Client: My target is a conjugal transfer protein, possibly just one domain of it: MEDKQILLDNISKVHTTEMGIDRIKKNLKLNTNDVVEFCKNKILDKNCNIYKQGKNWYCEIDNIKITINSYSYTIITAHLIK

My starting binder is this nanobody: QVQLQESGGGLVMTGGSLRLSCAVSGRLAEYLTVAWFRQAPGKEREFVSGMIWFDGSTYSADSVKDRFTISRDKTKNTVYLQMNSLKPEDTAVYYCAAILGSSLRRLVKPEEYDYWGQGTQVTVSS

This is the structural model for those sequences.
């Protein structure tokens, strides 16, 4: 709960790199380059399972797993769960 | 905190049209899914039409999809429900509801929505 609330309270800091945009778009098969806003929308959903393991938050919803560095709020990657 | 305020209800003749407005204010409004529900006396709230704000995707109940259109104005943070070809069975209190995130599986379930307006009465007379 505390970890989830920390991420949600700081959702505006969530970002990714140019390479991250390309990787996430490809991995999730998105039609938009606005991949950060897509991920924020998923993270904010109350059914998103958010947990911290090591330095990263993991956010799971709709067969998607989003990995975020907890110090920088950088989306490292996102992919479909099989 | 998200706040919703409906307007635009009233009395209209069968075959007529109304446009409802739902003014949205508060934190993170751009990440909302917004939907219209309606409740006739003695009945459960039922889903009418909904929109995922992020991508503009819309969904409508089969009973209204040919007559009602949901839309938005990003500059006014307002969601609209255009209701055409109104019938007496459309008489109900119409509610605007919202939830953070995109909820493809939960769009039609009123219990999944955390924010509600006060409702606006629509009465369709013969």
């Amino acid at each position: 709960m505390e970890d989830k609330q920390i991420l949600l309270d700081n959702i505006s800091k969530v970002h990714t790199t140019e390479m991250g945009i390309d990787r996430i778009k490809k991995n999730l098969k998105l039609n938009t380059n606005d991949v950060v806003e897509f991920c924020k929308n998923k993270i904010l959903d109350k059914n998103c399972n958010i947990y911290k393991q090591g330095k990263n938050w993991y956010c799971e919803i709709d067969n998607i797993k989003i990995t975020i560095n907890s110090y920088s709020y950088t989306i490292i990657t996102a992919h479909l769960i099989k | 905190q998200v706040q919703l305020q409906e307007s635009g209800g009233g009395l209209v003749m069968t075959g007529g049209s109304l446009r409802l407005s739902c003014a949205v204010s508060g934190r993170l409004a751009e990440y909302l899914t917004v939907a219209w529900f309606r409740q006739a006396p003695g009945k459960e709230r039922e889903f009418v039409s909904g929109m995922i704000w992020f991508d503009g995707s819309t969904y409508s109940a089969d009973s209204v999809k040919d007559r009602f259109t949901i839309s938005r104005d990003k500059t006014k943070n307002t969601v609209y429900l255009q209701m055409n070809s109104l019938k007496p069975e459309d008489t109900a209190v119409y509610y605007c509801a919202a939830i953070l995130g995109s909820s493809l599986r939960r769009l039609v379930k009123p219990e999944e929505y955390d924010y509600w307006g006060q409702g606006t009465q629509v009465t369709v007379s013969s």

What does the site look like?

Consultant: It centers on a target helix bearing Glu37, Phe38, Lys40, Asn41 and Leu44, followed by a loop with Asp45 and Lys46. The nanobody reaches it with all three binding loops, CDR1, CDR2 and CDR3. Numbering is sequential along each chain, not by an antibody scheme.

All structures and binding effects here are predicted, not measured. Each step mutates the reference, meaning the best binder so far.

Client: Take glycine 101 to phenylalanine with serine 103 to valine, in CDR3. Both graze the target's Asp45, and Gly101 also Asn41. Does binding weaken or strengthen?

Consultant: It is predicted to weaken sharply, with no reliable binding arrangement. Greasy bulk may fit poorly beside these polar residues.

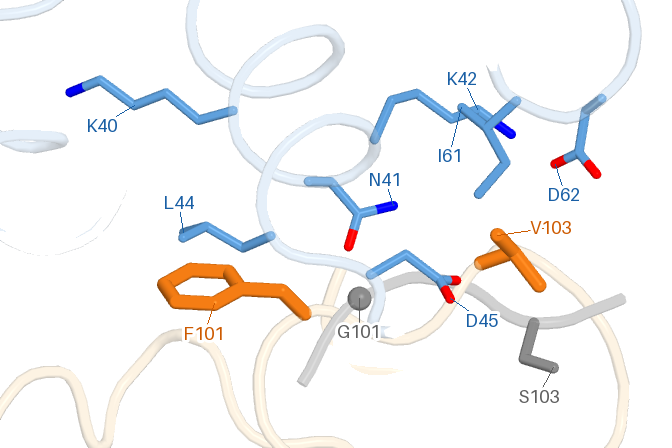
Glycine 101 to phenylalanine and serine 103 to valine near target Asn41 and Asp45, with old side chains gray, new ones orange and target residues blue. Each close-up shows one of several predicted models, with close polar atoms joined by dashes; a bond that most other predictions lack is treated as absent in the text.

Client: Could serine 102 to threonine with glutamate 111 to aspartate boost affinity? Ser102 hydrogen-bonds to the target's Asn41; Glu111 has no lasting contact.

Consultant: No, predicted affinity drops, and the placement becomes uncertain. Threonine keeps the hydroxyl, but its extra methyl may crowd the loop.

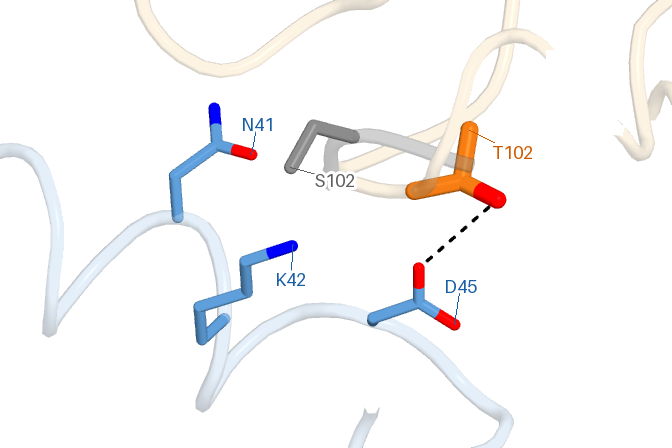
Serine 102 to threonine near target Asn41, Lys42 and Asp45.

Client: Is tyrosine 31 to histidine with serine 102 to glycine an improvement? Tyr31, in CDR1, hydrogen-bonds to the target's Glu37 and, like Ser102, Asn41, and lies against Lys40 and Leu44.

Consultant: Yes, a predicted improvement, and the new reference. His31 keeps the Glu37 bond, while Gly102 trades Asn41 for a backbone hydrogen bond with Asp45. The binder's Leu28 also reaches the target's Ile11. Smaller residues may let the loops settle closer.

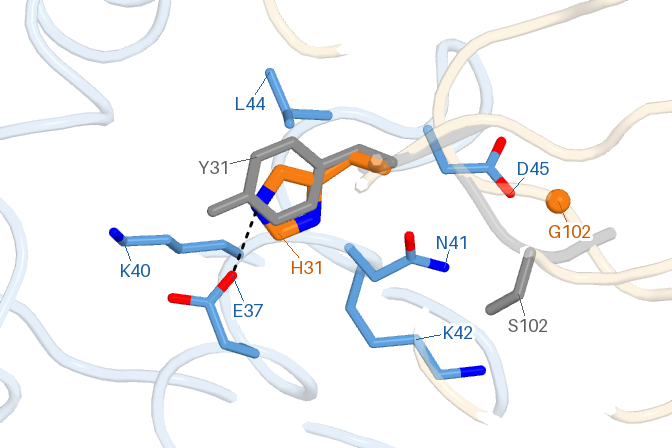
Tyrosine 31 to histidine and serine 102 to glycine near target Glu37, Asn41 and Asp45.

Client: What does arginine 27 to tyrosine with leucine 28 to phenylalanine do to binding? In CDR1, Arg27 hydrogen-bonds to the target's Asp9 backbone, and Leu28 rests on Ile11 and Leu44.

Consultant: It weakens in the prediction. Tyr27 finds no stable partner, and Phe28 keeps only Ile11. The binder's Leu100 also loses Leu44, so the rings may disturb packing around this hydrophobic patch.

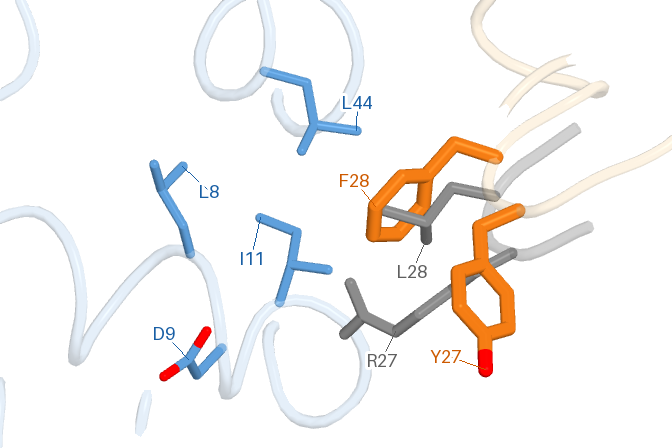
Arginine 27 to tyrosine and leucine 28 to phenylalanine near target Asp9, Ile11 and Leu44.

Client: Could histidine 31 to tyrosine with glycine 102 to asparagine help? His31 contacts the target's Glu37, Lys40 and Leu44; Gly102 bonds to Asp45.

Consultant: No, computed binding falls steeply, without a dependable fit. Tyr31 is accommodated in the starting design, so I suspect crowding at 102.

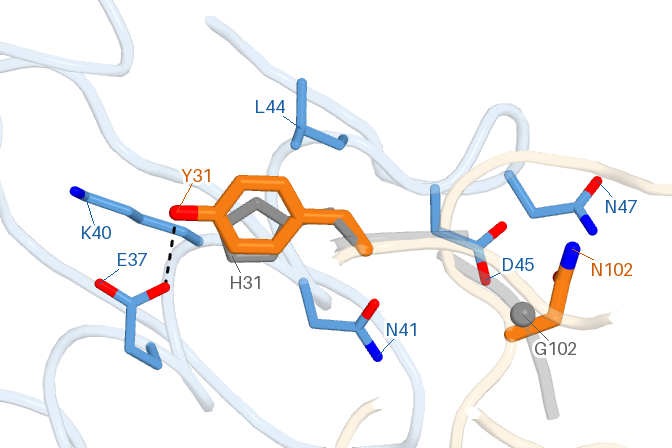
Histidine 31 to tyrosine and glycine 102 to asparagine near target Glu37, Asn41 and Asp45.

Client: Does isoleucine 52 to proline with arginine 106 to methionine beat the reference? Ile52, in CDR2, has no regular target contact; Arg106 forms a salt bridge with the target's Asp45.

Consultant: No, it is predicted to be far worse, with no clear docking position. Methionine cannot supply the charge, and proline may distort CDR2.

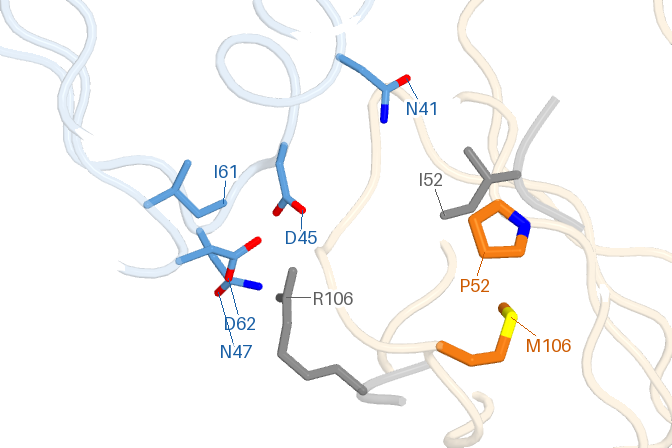
Isoleucine 52 to proline and arginine 106 to methionine, overlaid on the earlier pose near target Asp45 and Asp62.

Client: Does isoleucine 52 to valine with phenylalanine 54 to tyrosine weaken or strengthen binding? Only Phe54 engages the target, at Glu37, Phe38 and Asn41.

Consultant: It strengthens predicted binding, so both carry forward. Tyr54 keeps those partners and Val52 still has none, while the binder's His31 gains packing against Asn41, and Leu104 against Asp62. A hydroxyl may suit this partly polar surface, but the contacts don't single out a cause.

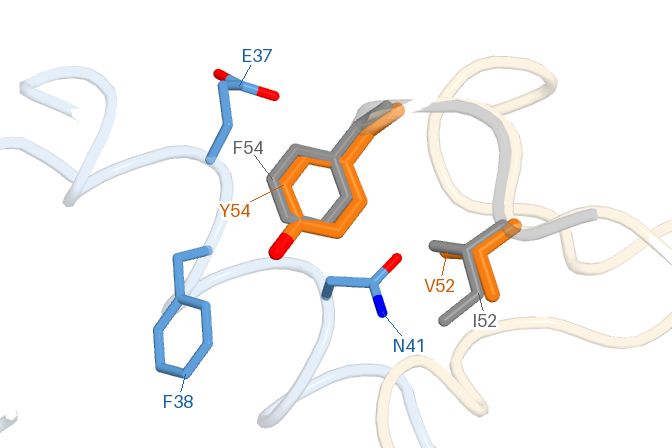
Isoleucine 52 to valine and phenylalanine 54 to tyrosine, with target Glu37, Phe38 and Asn41.

Client: Could glycine 101 to serine with arginine 105 to serine raise affinity? Gly101 skims the target's Asn41 and Asp45; Arg105 now pairs with Asp45.

Consultant: No, expected affinity plunges, and no convincing complex emerges. Losing the charge or filling the space at 101 could each be responsible.

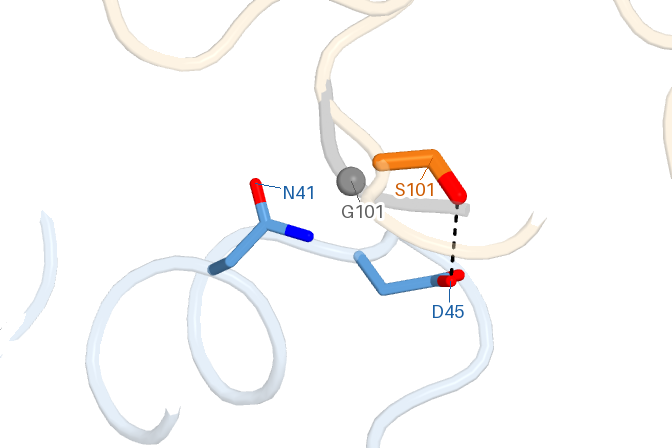
Glycine 101 to serine beside target Asn41 and Asp45.

Client: Is histidine 31 to tyrosine with valine 52 to isoleucine an advance? His31 touches the target's Glu37, Lys40, Asn41 and Leu44; Val52 has no consistent partner.

Consultant: No, a predicted setback. Tyr31 keeps those contacts and adds a backbone bond with Asn41, but the binder's Arg27 loses Asp9, Leu28 loses Ile11 and Leu104 loses Asp62. The larger ring may shift CDR1, although Ile52 could contribute.

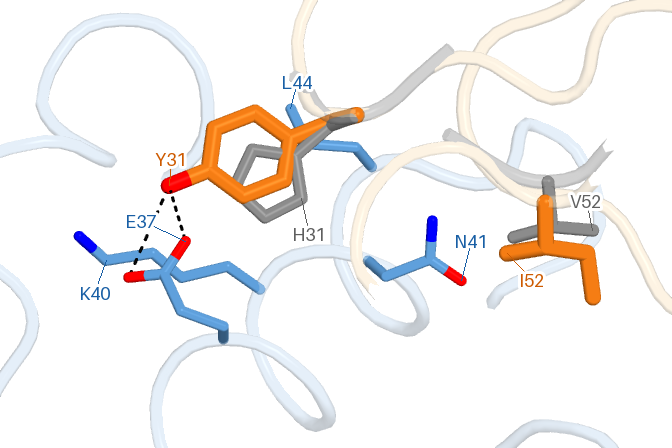
Histidine 31 to tyrosine and valine 52 to isoleucine, with target Glu37, Lys40, Asn41 and Leu44.

Client: Which way does histidine 31 to glutamine with serine 103 to tyrosine move binding? His31 sits on the target helix, and Ser103 hydrogen-bonds to its Lys42.

Consultant: Toward much weaker predicted binding, with no trustworthy placement. Glutamine may pack less well than a ring, and tyrosine may overfill serine's space.

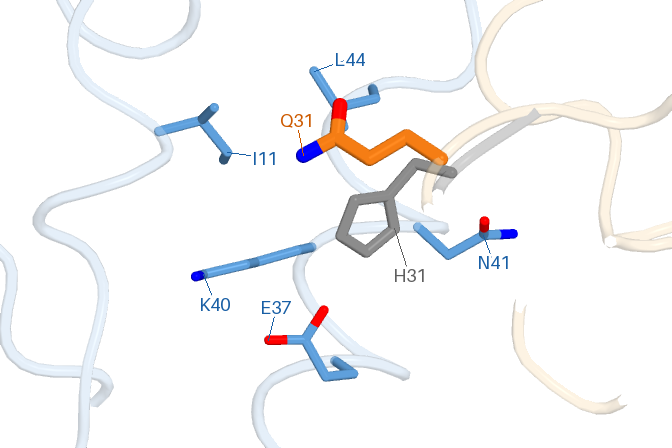
Histidine 31 to glutamine, overlaid on the earlier pose near target Glu37, Lys40 and Leu44.

Client: Could leucine 28 to threonine with glycine 101 to leucine tighten binding? Leu28 covers the target's Ile11 and Leu44; Gly101 brushes Asn41 and Asp45.

Consultant: No, modelled binding is far poorer and the orientation unresolved. Threonine offers less hydrophobic surface, and position 101 may lack room for leucine.

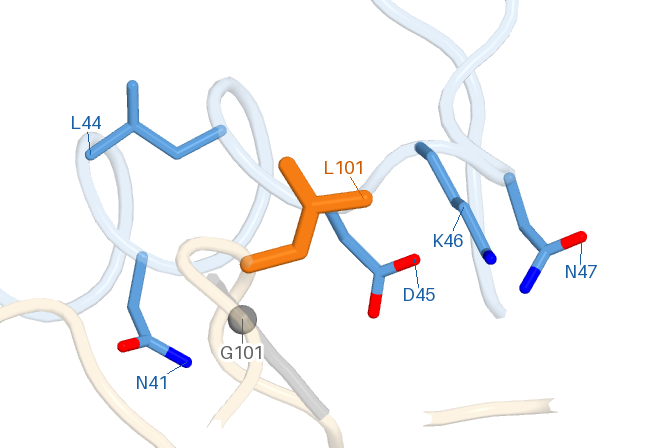
Glycine 101 to leucine, overlaid on the earlier pose near target Asn41, Leu44 and Asp45.

Client: Does histidine 31 to asparagine with glycine 101 to aspartate improve on the reference? His31 bonds to the target's Glu37, and Gly101 lies just by Asp45.

Consultant: No, the prediction is much worse, without a settled fit. Asparagine gives up the ring, and aspartate may add both crowding and repulsion from Asp45.

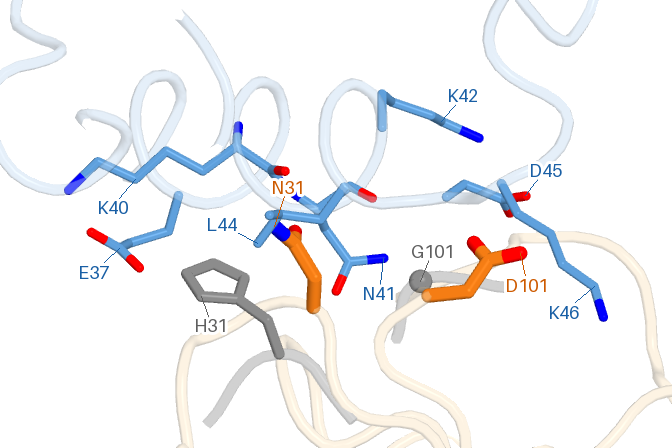
Histidine 31 to asparagine and glycine 101 to aspartate, overlaid on the earlier pose near target Glu37, Asn41 and Asp45.

Client: Does leucine 28 to isoleucine with glutamate 111 to arginine strengthen or weaken binding? Leu28 meets the target's Ile11 and Leu44; Glu111 is unpaired.

Consultant: It is expected to weaken. Ile28 only grazes Ile11, Arg111 finds no partner, and the binder's Arg27 and His31 lose contacts. Leucine's shape seems to matter beyond its greasiness.

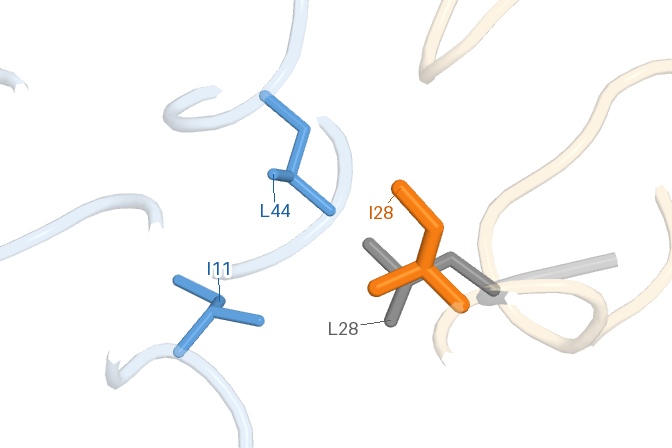
Leucine 28 to isoleucine near target Ile11 and Leu44.

Client: Could tyrosine 54 to arginine with leucine 104 to proline increase affinity? Tyr54 lies against the target's Glu37, Phe38 and Asn41, and Leu104 against Lys42 and Asp62.

Consultant: No, predicted affinity drops heavily, leaving no credible arrangement. Arginine may pack poorly against Phe38, and proline may bend CDR3 unfavorably.

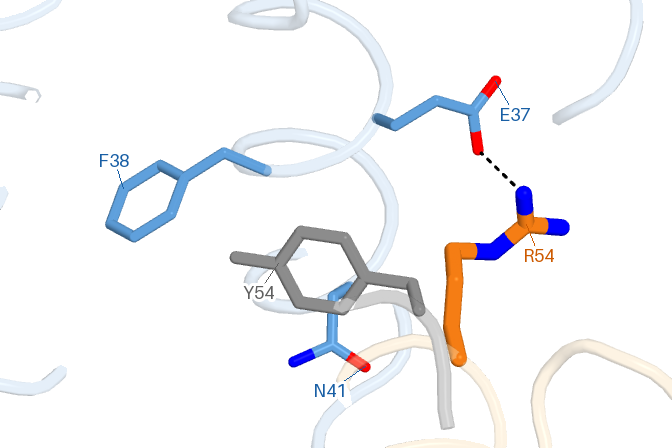
Tyrosine 54 to arginine near target Glu37, Phe38 and Asn41.

Client: Is tyrosine 54 to methionine with leucine 100 to glutamate better? Tyr54 covers that same patch, and Leu100 touches the target's Leu44.

Consultant: No, it is computed to be far worse, with no well-defined complex. Methionine lacks the flat ring, and glutamate probably puts charge against a hydrophobic surface.

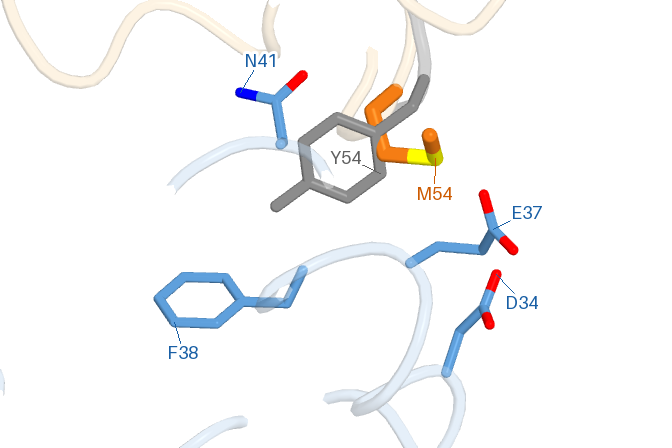
Tyrosine 54 to methionine, overlaid on the earlier pose near target Glu37, Phe38 and Asn41.

Client: What does isoleucine 99 to valine with glutamate 111 to glutamine do to binding? Ile99 leans on the target's Lys46; Glu111 holds nothing steadily.

Consultant: It strengthens in the prediction, giving a new reference. Both new residues only skim Lys46, but the binder's Ser103 gains a backbone bond with Lys42, Leu104 moves from Asp62 to Phe38, and Arg105 settles against Asp62. The benefit may come indirectly, through CDR3 repositioning.

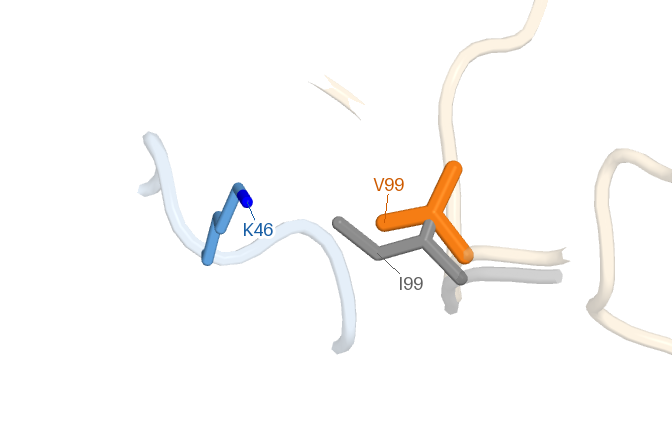
Isoleucine 99 to valine beside target Lys46.

Client: Could arginine 105 to glutamine with glutamate 112 to alanine boost binding? Arg105 forms salt bridges with the target's Asp45 and Asp62; Glu112 hardly reaches Lys46.

Consultant: No, predicted binding declines. Gln105 has no lasting partner, while Ala112 gains a backbone bond with Lys46. The binder's Arg106 takes over both salt bridges, but Ser103 loses its Lys42 bond and Leu104 loses Phe38. The handover may cost the loop its fit.

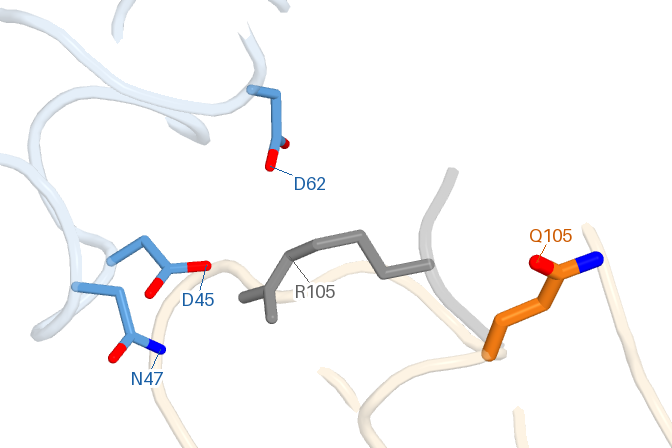
Arginine 105 to glutamine near target Asp45 and Asp62.

Client: Is histidine 31 to tyrosine with glycine 102 to arginine an improvement? His31 hydrogen-bonds to the target's Glu37 and Asn41, and Gly102 to Asp45.

Consultant: No, a large predicted loss, with no reliable placement. Tyr31 can dock alongside Gly102, so arginine's bulk is the likelier problem, despite the acidic neighbor.

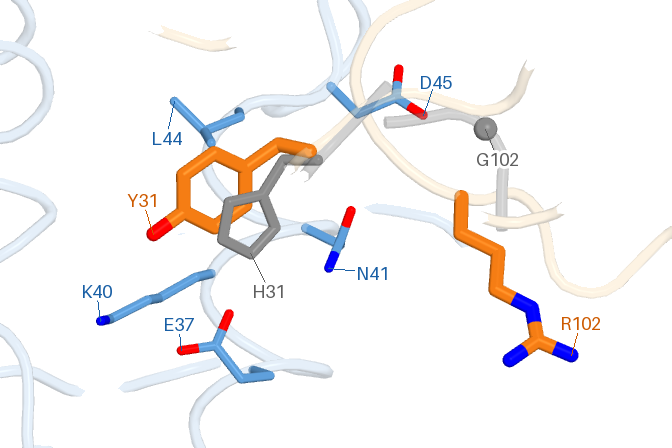
Histidine 31 to tyrosine and glycine 102 to arginine near target Glu37, Asn41 and Asp45.

Client: Which design is best overall?

Consultant: The one carrying His31, Val52, Tyr54, Val99, Gly102 and Gln111. It is predicted to bind far better than the start, with moderate confidence in its interface: QVQLQESGGGLVMTGGSLRLSCAVSGRLAEHLTVAWFRQAPGKEREFVSGMVWYDGSTYSADSVKDRFTISRDKTKNTVYLQMNSLKPEDTAVYYCAAVLGGSLRRLVKPQEYDYWGQGTQVTVSS

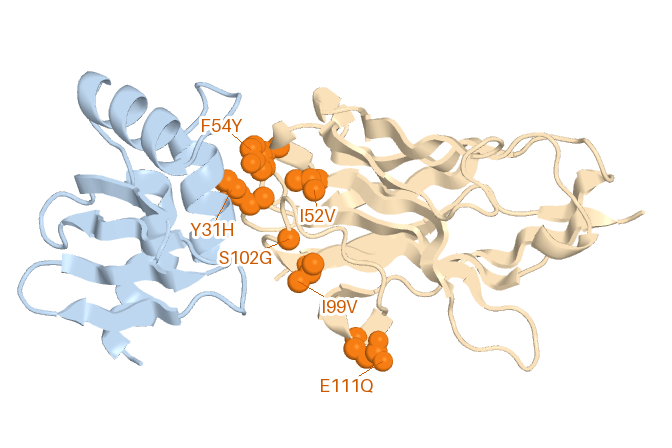
The final complex, with the target pale blue, the binder pale orange and side chains that differ from the start as orange spheres.

Client: What does this target want from a binder?

Consultant: The predictions favor rings against its helix: the binder's His31 bonding to Glu37, and Tyr54 covering Phe38. They favor leucines at 28 and 100 over the target's Leu44, with Leu28 also reaching Ile11, and at 104 against Phe38. Arg27 bonds to the backbone of the target's Leu8 and Asp9. Charges should be complementary, with the binder's Arg105 meeting Asp45 and Asp62, and its Asp114 meeting Lys46.

They also favor a compact CDR3 stretch, with glycines at 101 and 102 and Ser103 bonding to the target's Asn41 and Lys42. They argue against bulk there, prolines at 52 or 104, reshaping Leu28, and removing the ring at 31 or 54 or the charge at 105 or 106. Because mutations come in pairs, each single-position preference remains an inference.